Mutations in a minibinder designed against a Kribbella SUKH superfamily protein

The target is a SUKH superfamily protein from Kribbella.

Target sequence: MSIEGILRQCVARHLAPRRLHGDDSLRLACSVSFREDASWALDEEVPAELRELWQACGEARLFTDVDYGQRGLVLLGPEVSWRRTSDQQYLRPADRRPGDVVIGEFLGDLELLIYAGEAGDSRILVSLPLDPREDWYRVGNSLEEFLVKYVEHQGRKFWE

Starting binder sequence: GLTEEQQKKLRRHLFKLYLFPVNAAGFVEGARERGASPEEVARIKAMLAQRLANKLGELRRMLEEFEEAARAQ

Folding the sequences together gives this model.
Amino acid sequence: MSIEGILRQCVARHLAPRRLHGDDSLRLACSVSFREDASWALDEEVPAELRELWQACGEARLFTDVDYGQRGLVLLGPEVSWRRTSDQQYLRPADRRPGDVVIGEFLGDLELLIYAGEAGDSRILVSLPLDPREDWYRVGNSLEEFLVKYVEHQGRKFWE
Amino acid sequence: GLTEEQQKKLRRHLFKLYLFPVNAAGFVEGARERGASPEEVARIKAMLAQRLANKLGELRRMLEEFEEAARAQ
């Protein structure tokens, strides 16, 4: 299934806010800013999965808390993604590797979804504010794999 | 003591607990600035108190798991 296909299926199933987790009262939903203009194109050279993501949508909010903004994942569009990547290069230079891209933010904490530039142990990482890169969570060998798992777990952090 | 893995889990959870009151206070203040009624602010505070209670419950369960692991050794 394509990245766009995963996102469309997620939205079709989770557009209406629902309490998906019994341990809190947050209403969670998925919403995605799909691109409707087929002529939109990203001119930059980027990994194929990031091109696929950004050509499909500008922003994807997955299992986000609709009332208080305290939970969920926001997949970033290219402009915000590059800005956050630059921020991390400045703020955490020791934990950055060439080609790393910040592709998402977890609401309610300071954890980030990272597309690793070098395909080491894992392509997709979750960065932690107080831990060095070697201790970050390894959450998928591809963006597609990560998204399938994240949607299956309805936005639970399955790596914890 | 705690294993290195247990120390990491504890530190990560404590940091999230540390962030929670700061974020909650900002959310309540923002609601007041947008003109939220005293009744709406009270509902927001009650929800945040319940979320804090849930996070404290998670910490207690984590510590219980650490104690159980130590007894199994």
């Amino acid at each position: 299934m394509s990245i766009e296909g995963i996102l469309r299926q997620c939205v079709a199933r989770h557009l209406a806010p629902r309490r998906l987790h019994g341990d809190d009262s947050l209403r969670l939903a998925c919403s995605v800013s799909f691109r409707e203009d087929a002529s939109w194109a990203l001119d930059e050279e980027v990994p194929a999965e990031l091109r696929e993501l950004w050509q499909a949508c500008g922003e994807a909010r997955l299992f986000t808390d609709v009332d208080y903004g305290q939970r969920g994942l926001v997949l970033l569009g290219p402009e915000v993604s590059w800005r956050r990547t630059s921020d991390q290069q400045y703020l955490r230079p020791a934990d950055r590797r060439p080609g790393d891209v910040v592709i998402g933010e977890f609401l309610g904490d300071l954890e980030l979804l990272i597309y690793a530039g070098e395909a080491g142990d894992s392509r997709i990482l979750v960065s932690l504010p107080l831990d060095p890169r070697e201790d970050w969570y390894r959450v998928g060998n591809s963006l597609e794999e990560f998204l399938v798992k994240y949607v299956e777990h309805q936005g639970r952090k399955f790596w914890e | 003591g705690l294993t290195e893995e247990q120390q990491k889990k504890l530190r990560r959870h404590l940091f999230k607990l540390y962030l929670f009151p700061v974020n909650a206070a900002g959310f309540v203040e923002g609601a007041r600035e947008r003109g939220a009624s005293p009744e709406e602010v009270a509902r927001i505070k009650a929800m945040l108190a319940q979320r804090l209670a849930n996070k404290l419950g998670e910490l207690r369960r984590m510590l219980e798991e650490f104690e159980e692991a130590a007894r199994a050794q």

All structures and outcomes here come from computational prediction, and none is measured in an assay.

The first trial puts glutamine in place of the binder's Arg12 and tyrosine in place of its Glu58. Arg12, in helix 1, rests against target Leu128, forms a salt bridge with Asp131 and hydrogen-bonds to Tyr137 and the Asp135 backbone. Glu58, in helix 2, lies near the like-charged target Asp23. Grafting both mutations onto the starting design loosens its predicted grip. No reliable bound arrangement emerges; the lost salt bridge is a plausible cause.

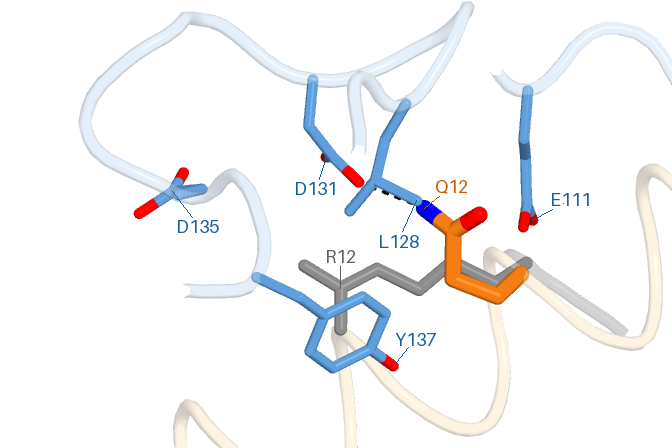
Glutamine in place of Arg12 near target Leu128, Asp131, Asp135 and Tyr137, with the old side chain gray, the new one orange and target residues blue. Here and below, any dashes link polar atoms that lie close in one sampled model; the text counts only contacts that most of the models share.

Trial 2 introduces threonine in place of binder Asn23, which grazes target Gly108 from helix 1, and tyrosine in place of Met47, which meets target Tyr68 from helix 2. Predicted binding stays about level, and neither mutation is kept. Thr23 brushes target Gln70, and Tyr47 adds target Leu26, but binder Arg51 loses that leucine, so gains and losses may cancel.

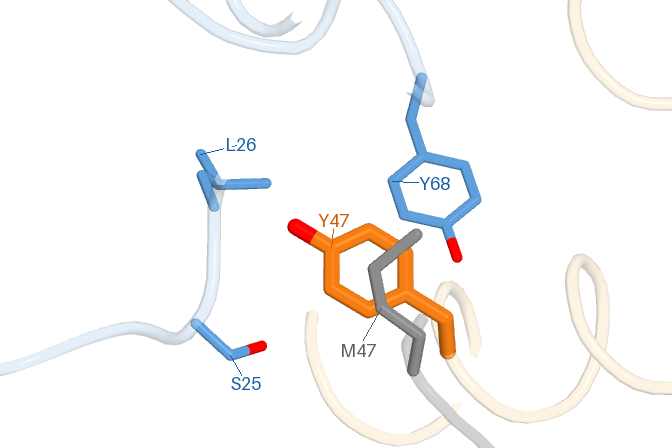
Tyrosine in place of Met47, with target Ser25, Leu26 and Tyr68.

Trial 3 tests tyrosine in place of Arg12 alone, replacing the link to target Leu128, Asp131, Asp135 and Tyr137. The mutation is predicted to disfavor binding, and the binder cannot be placed with confidence. A neutral ring probably cannot reproduce arginine's charge pairing and hydrogen bonding.

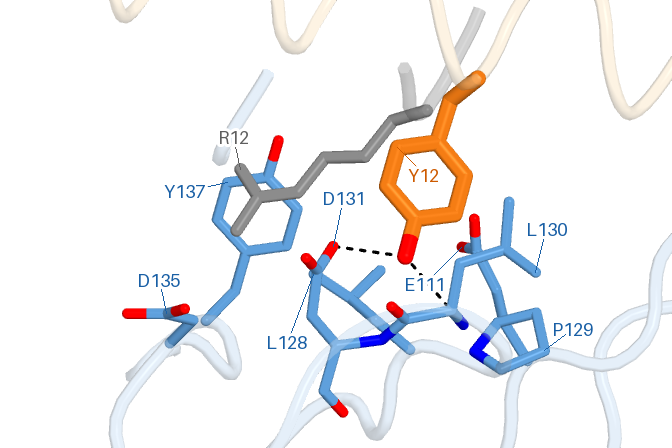
Tyrosine in place of Arg12, with target Leu128, Asp131, Asp135 and Tyr137.

Trial 4 combines glutamate in place of Arg12, the partner of target Asp131, with valine in place of Phe27, a helix 1 residue lying against target Tyr68. The mutant shows diminished computed binding. Its position on the target is uncertain, but glutamate would plausibly be repelled by the aspartates, and valine offers less surface than a ring.

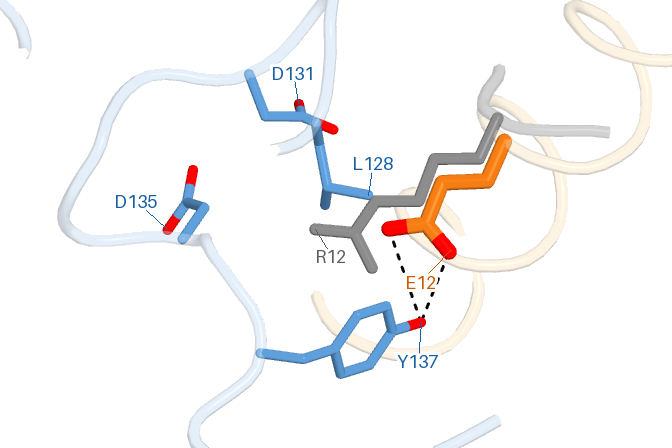
Glutamate in place of Arg12, with target Leu128, Asp131, Asp135 and Tyr137.

Trial 5 puts leucine in place of Pro21, a helix 1 residue with no lasting target contact. Predicted binding improves greatly, and this mutant becomes the working design. Leu21 makes no stable contact either, so contacts do not explain the gain. Proline lacks a backbone amide hydrogen, and replacing it may steady the helix.

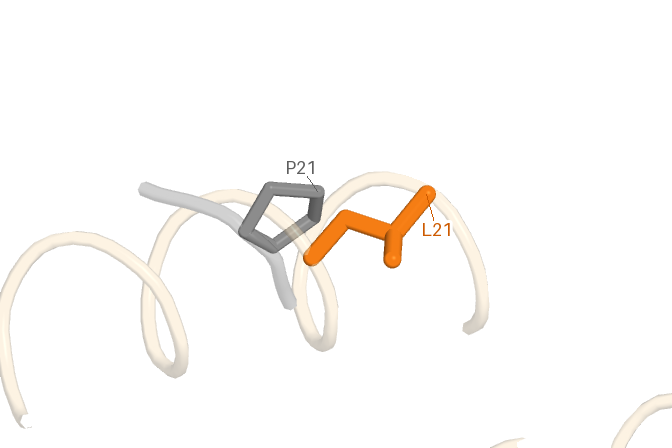
Leucine in place of Pro21, with no target residue close enough to draw.

Trial 6 introduces tyrosine in place of Phe15, which lies on target Pro129 and Leu130, and asparagine in place of Leu19, which lies on target Asp109 and Leu110. Adding these helix 1 mutations loosens the working design's predicted grip. Tyr15 keeps the old contacts, whereas Asn19 loses Leu110. The extra polarity probably suits this largely hydrophobic patch poorly.

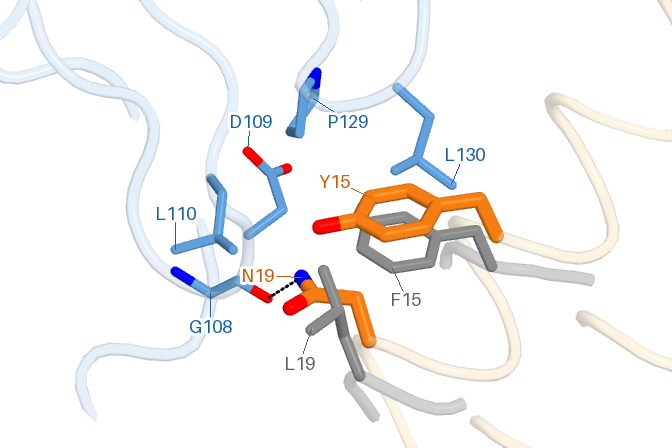
Tyrosine in place of Phe15 and asparagine in place of Leu19, with target Asp109, Leu110, Pro129 and Leu130.

Trial 7 pairs histidine in place of Arg12, the residue bonded to target Asp131, Asp135 and Tyr137, with serine in place of Asn54, which touches target Asp23 from helix 2 and hydrogen-bonds to its backbone. Computed binding goes down. Ser54 keeps its hydrogen bond, but His12 merely leans on Asp135, and binder Leu19 shifts off target Leu110. Histidine is probably too short and too weakly charged to stand in for arginine.

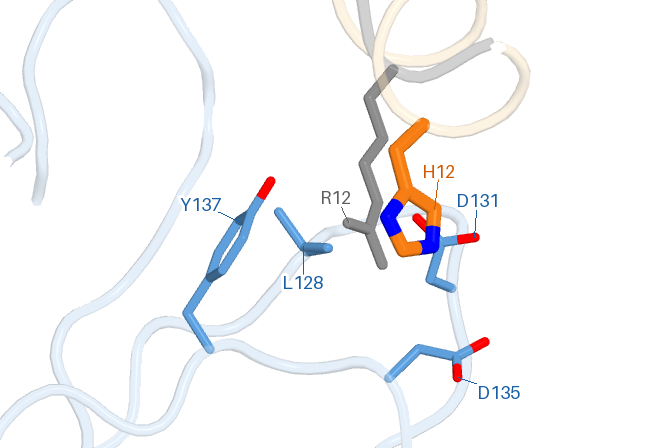
Histidine in place of Arg12, with target Leu128, Asp131, Asp135 and Tyr137.

Trial 8 uses methionine in place of Leu19, which contacts target Asp109 and Leu110, and phenylalanine in place of Glu58, which is near target Asp23. The pair is predicted to disfavor binding. Met19 retains only Leu110, and Phe58 finds no regular partner. Relieving the charge repulsion seems not to compensate for a poorer fit at position 19 or an unpartnered hydrophobic ring.

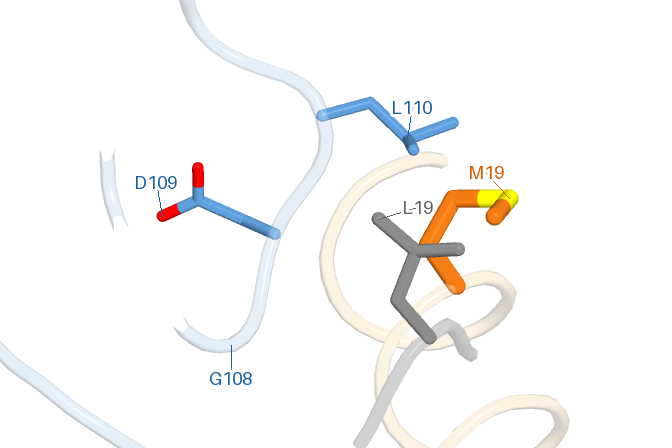
Methionine in place of Leu19, with target Gly108, Asp109 and Leu110.

Trial 9 combines histidine in place of Lys16 with tyrosine in place of Met47, the neighbor of target Tyr68. Lys16, in helix 1, forms salt bridges with target Glu111 and Glu160 but sits near Lys157. Computed binding is roughly preserved, and the working design stands. His16 touches target Asp109 and hydrogen-bonds to Glu111, while Tyr47 spreads across target Ser25, Leu26, Tyr68 and Gln70 and hydrogen-bonds to Asp65. These additions may offset the lost salt bridges.

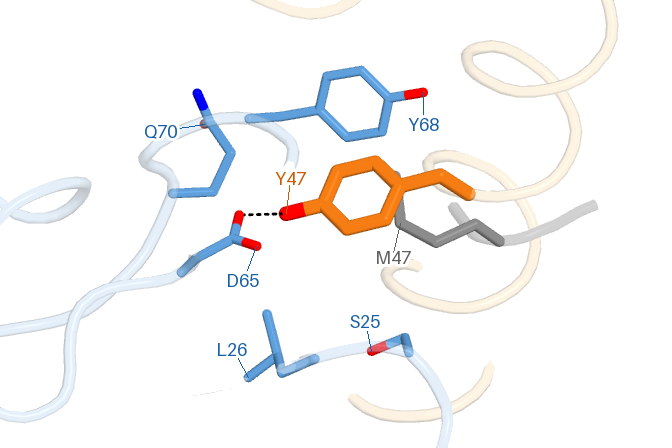
Tyrosine in place of Met47, with target Ser25, Leu26, Asp65, Tyr68 and Gln70.

Trial 10 puts tyrosine in place of Arg12, which pairs with target Asp131, and arginine in place of Phe15, which covers target Pro129 and Leu130. Predicted binding deteriorates. Tyr12 touches target Leu128 and Tyr137 and hydrogen-bonds to Glu160. Arg15 bridges to Asp131 and touches Leu130, but binder Arg11 loses its own bridge to Asp131. Moving the charge along the helix apparently cannot restore the original network.

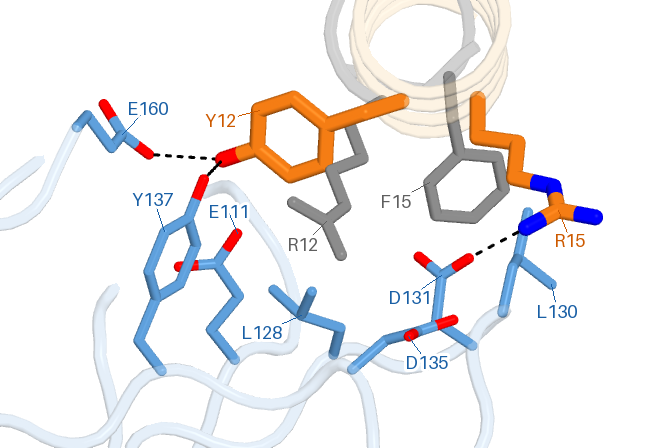
Tyrosine in place of Arg12 and arginine in place of Phe15, with target Leu128, Leu130, Asp131, Tyr137 and Glu160.

Trial 11 tests histidine in place of Phe27, which rests on target Tyr68. The mutation leaves the working design's predicted grip essentially unchanged and is not adopted. His27 keeps that contact and hydrogen-bonds to target Gln70, suggesting that a polar ring serves about equally well here.

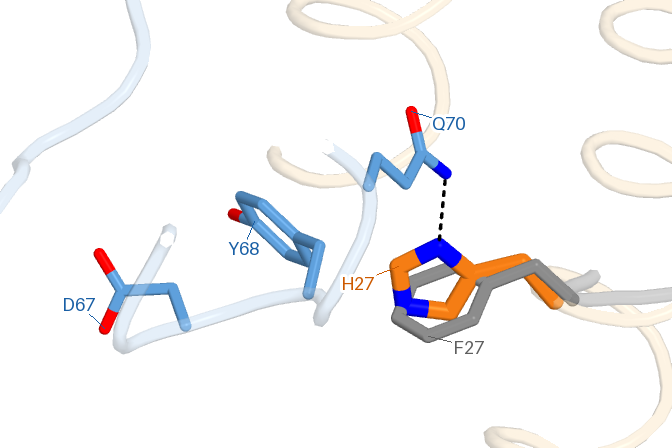
Histidine in place of Phe27, with target Asp67, Tyr68 and Gln70.

Trial 12 introduces glutamate in place of Gln6 and phenylalanine in place of His13, helix 1 positions without persistent target contacts. Computed binding stays put, and both mutations are set aside. The new side chains also stay clear of the target, which probably explains the indifference.

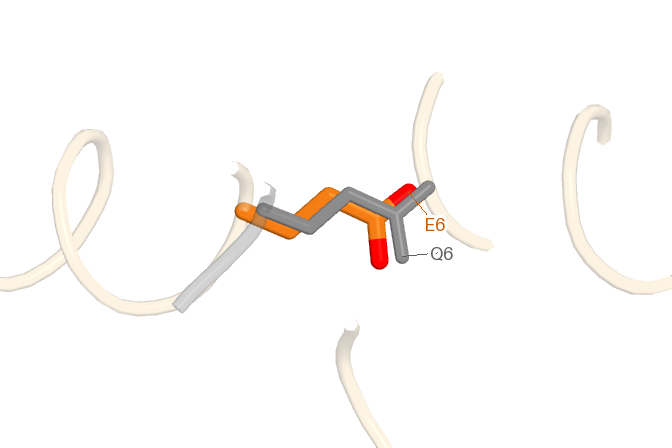
Glutamate in place of Gln6, with no target residue close enough to draw.

Trial 13 combines aspartate in place of binder Asn23, which skims target Gln70 and Gly108, with glutamate in place of Ala53, a helix 2 residue away from the contacts. The pair is predicted to favor binding strongly, and both mutations enter the working design. Binder Asp23 hydrogen-bonds to target Gln70, binder Phe20 and Phe27 close in on that glutamine, and Met47 reaches target Ser25. Binder Glu58 no longer crowds target Asp23. The carboxylate may organize this region, although Glu53, which has no steady contact, could contribute indirectly.

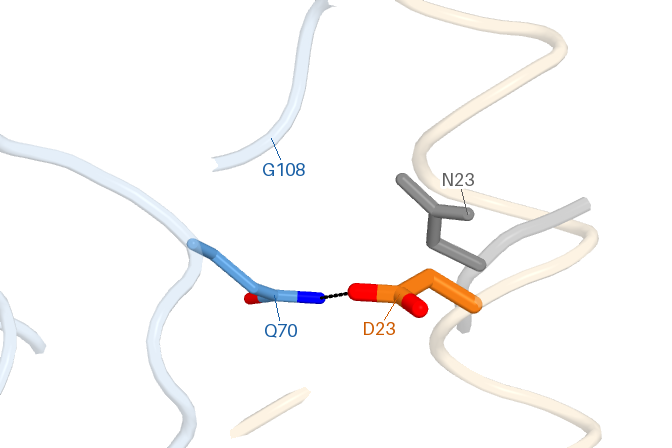
Aspartate in place of binder Asn23, with target Gln70 and Gly108.

Trial 14 uses lysine in place of Gln50, which touches target Ser25, and serine in place of Glu65, which has no regular target contact; both lie in helix 2. The mutant's computed binding is about the same, so it is not carried forward. Lys50 keeps Ser25 and gains a salt bridge with target Asp24, while Ser65 remains uninvolved. The bridge may be too exposed to water to add much.

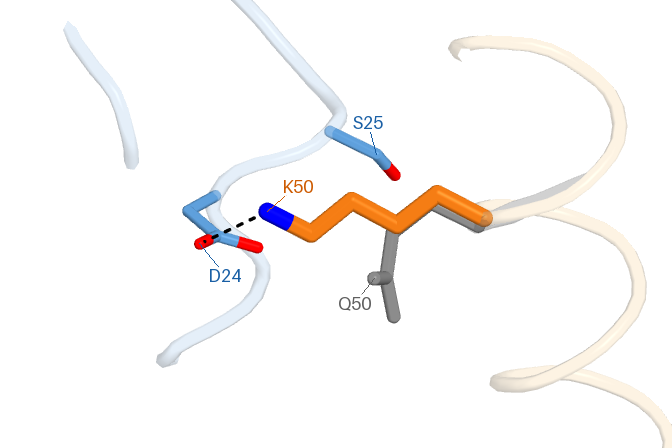
Lysine in place of Gln50, with target Asp24 and Ser25.

Trial 15 puts tyrosine in place of Met47, which contacts target Ser25 and Tyr68, and phenylalanine in place of Arg51. This helix 2 arginine lies against target Ser25, Leu26 and Tyr68, bridges to Asp65 and hydrogen-bonds to Gln70 and the Ser25 backbone. Predicted binding deteriorates sharply. Tyr47 touches Leu26 and Tyr68, Phe51 only grazes Gln70, and binder Ile44 loses Tyr68. Because earlier pairs containing Tyr47 are tolerated, the loss of Arg51 is the likelier cause.

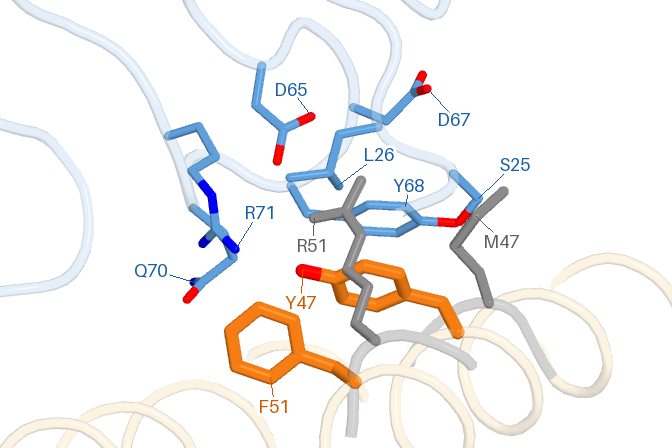
Phenylalanine in place of Arg51 and tyrosine in place of Met47, with target Ser25, Leu26, Asp65, Tyr68 and Gln70.

Trial 16 introduces glycine in place of binder Asp23, the hydrogen-bond partner of target Gln70, and glutamine in place of Glu33, a helix 1 residue outside the interface. These mutations loosen the working design's predicted grip. Neither new residue holds a target contact, and binder Phe20 and Phe27 leave Gln70. This fits an organizing role for the aspartate, though glycine may also weaken the helix.

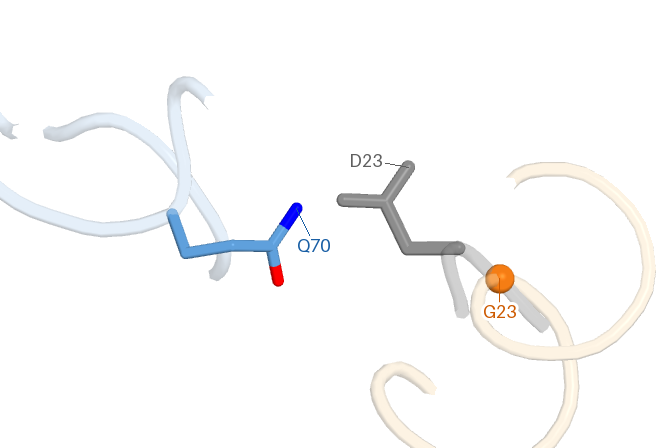
Glycine in place of binder Asp23, with target Gln70.

Trial 17 pairs proline in place of Phe15, which now covers target Leu110, Pro129 and Leu130, with phenylalanine in place of Ile44, which meets target Tyr68 from helix 2. Computed binding falls steeply, and no dependable complex is obtained. Proline probably distorts helix 1 as well as removing the ring, while the effect of Phe44 cannot be separated.

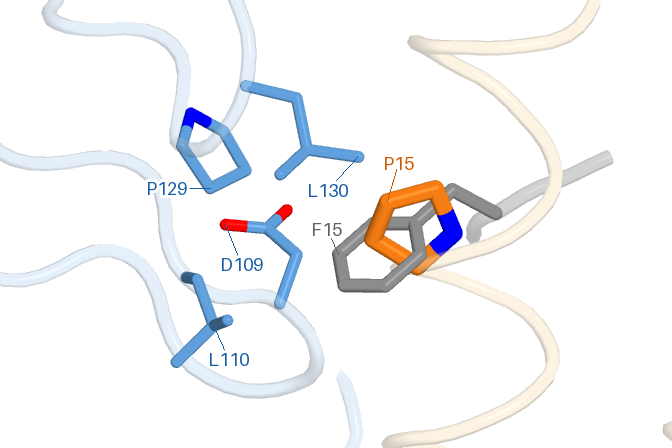
Proline in place of Phe15, with target Asp109, Leu110, Pro129 and Leu130.

Trial 18 combines leucine in place of Phe15, the ring on target Leu110, Pro129 and Leu130, with glycine in place of binder Asp23, which bonds to target Gln70. The pair is predicted to disfavor binding strongly. Leu15 keeps Pro129 and Leu130 but misses Leu110, and Gly23 loses the hydrogen bond. The drop exceeds that of the previous Gly23 mutant, suggesting that leucine underfills the patch.

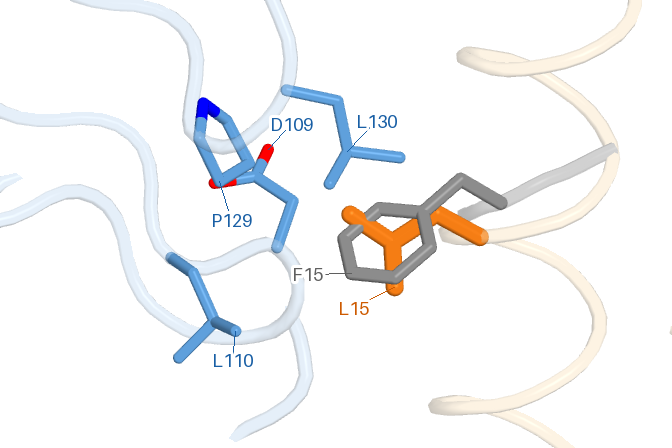
Leucine in place of Phe15, with target Asp109, Leu110, Pro129 and Leu130.

The best design overall is that of trial 13, carrying leucine in place of Pro21, aspartate in place of Asn23 and glutamate in place of Ala53. Its interface is modelled confidently, and its predicted binding is far better than at the start.

Final binder sequence: GLTEEQQKKLRRHLFKLYLFLVDAAGFVEGARERGASPEEVARIKAMLAQRLENKLGELRRMLEEFEEAARAQ

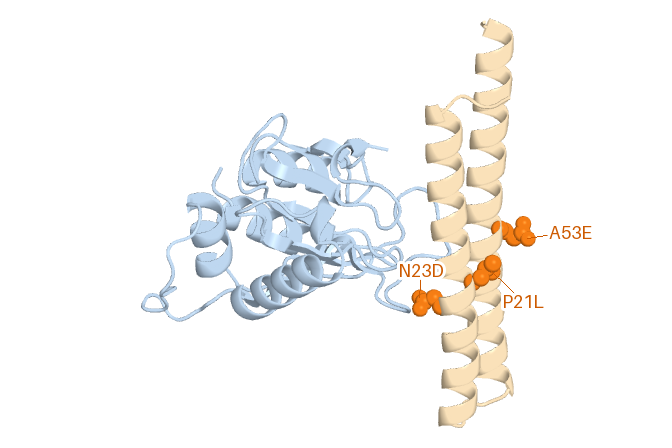
The final complex, with the target pale blue, the binder pale orange and side chains that differ from the start as orange spheres.

Against this target, the predictions favor a helix 1 that presents positive charge to an acidic surface, above all Arg12 at target Asp131, Asp135 and Tyr137, flanked by binder Lys8, Arg11 and Lys16. They favor hydrophobic Phe15 and Leu19 over the patch formed by target Leu110, Pro129 and Leu130. Around target Tyr68 and Gln70, they favor a hydrogen-bond acceptor such as aspartate at binder position 23, a ring at 27, hydrophobic bulk at 44 and 47, and Arg51 reaching target Asp65. Leucine is preferred to proline at position 21, even without a target contact.

The predictions argue against replacing Arg12 or Arg51, against smaller or more polar residues on the hydrophobic patch, and against proline or glycine at the helix 1 positions tested. Apart from Arg12, these warnings for contact positions rest on paired mutations. Extra polar contacts at binder positions 27 and 50 bring no clear predicted gain.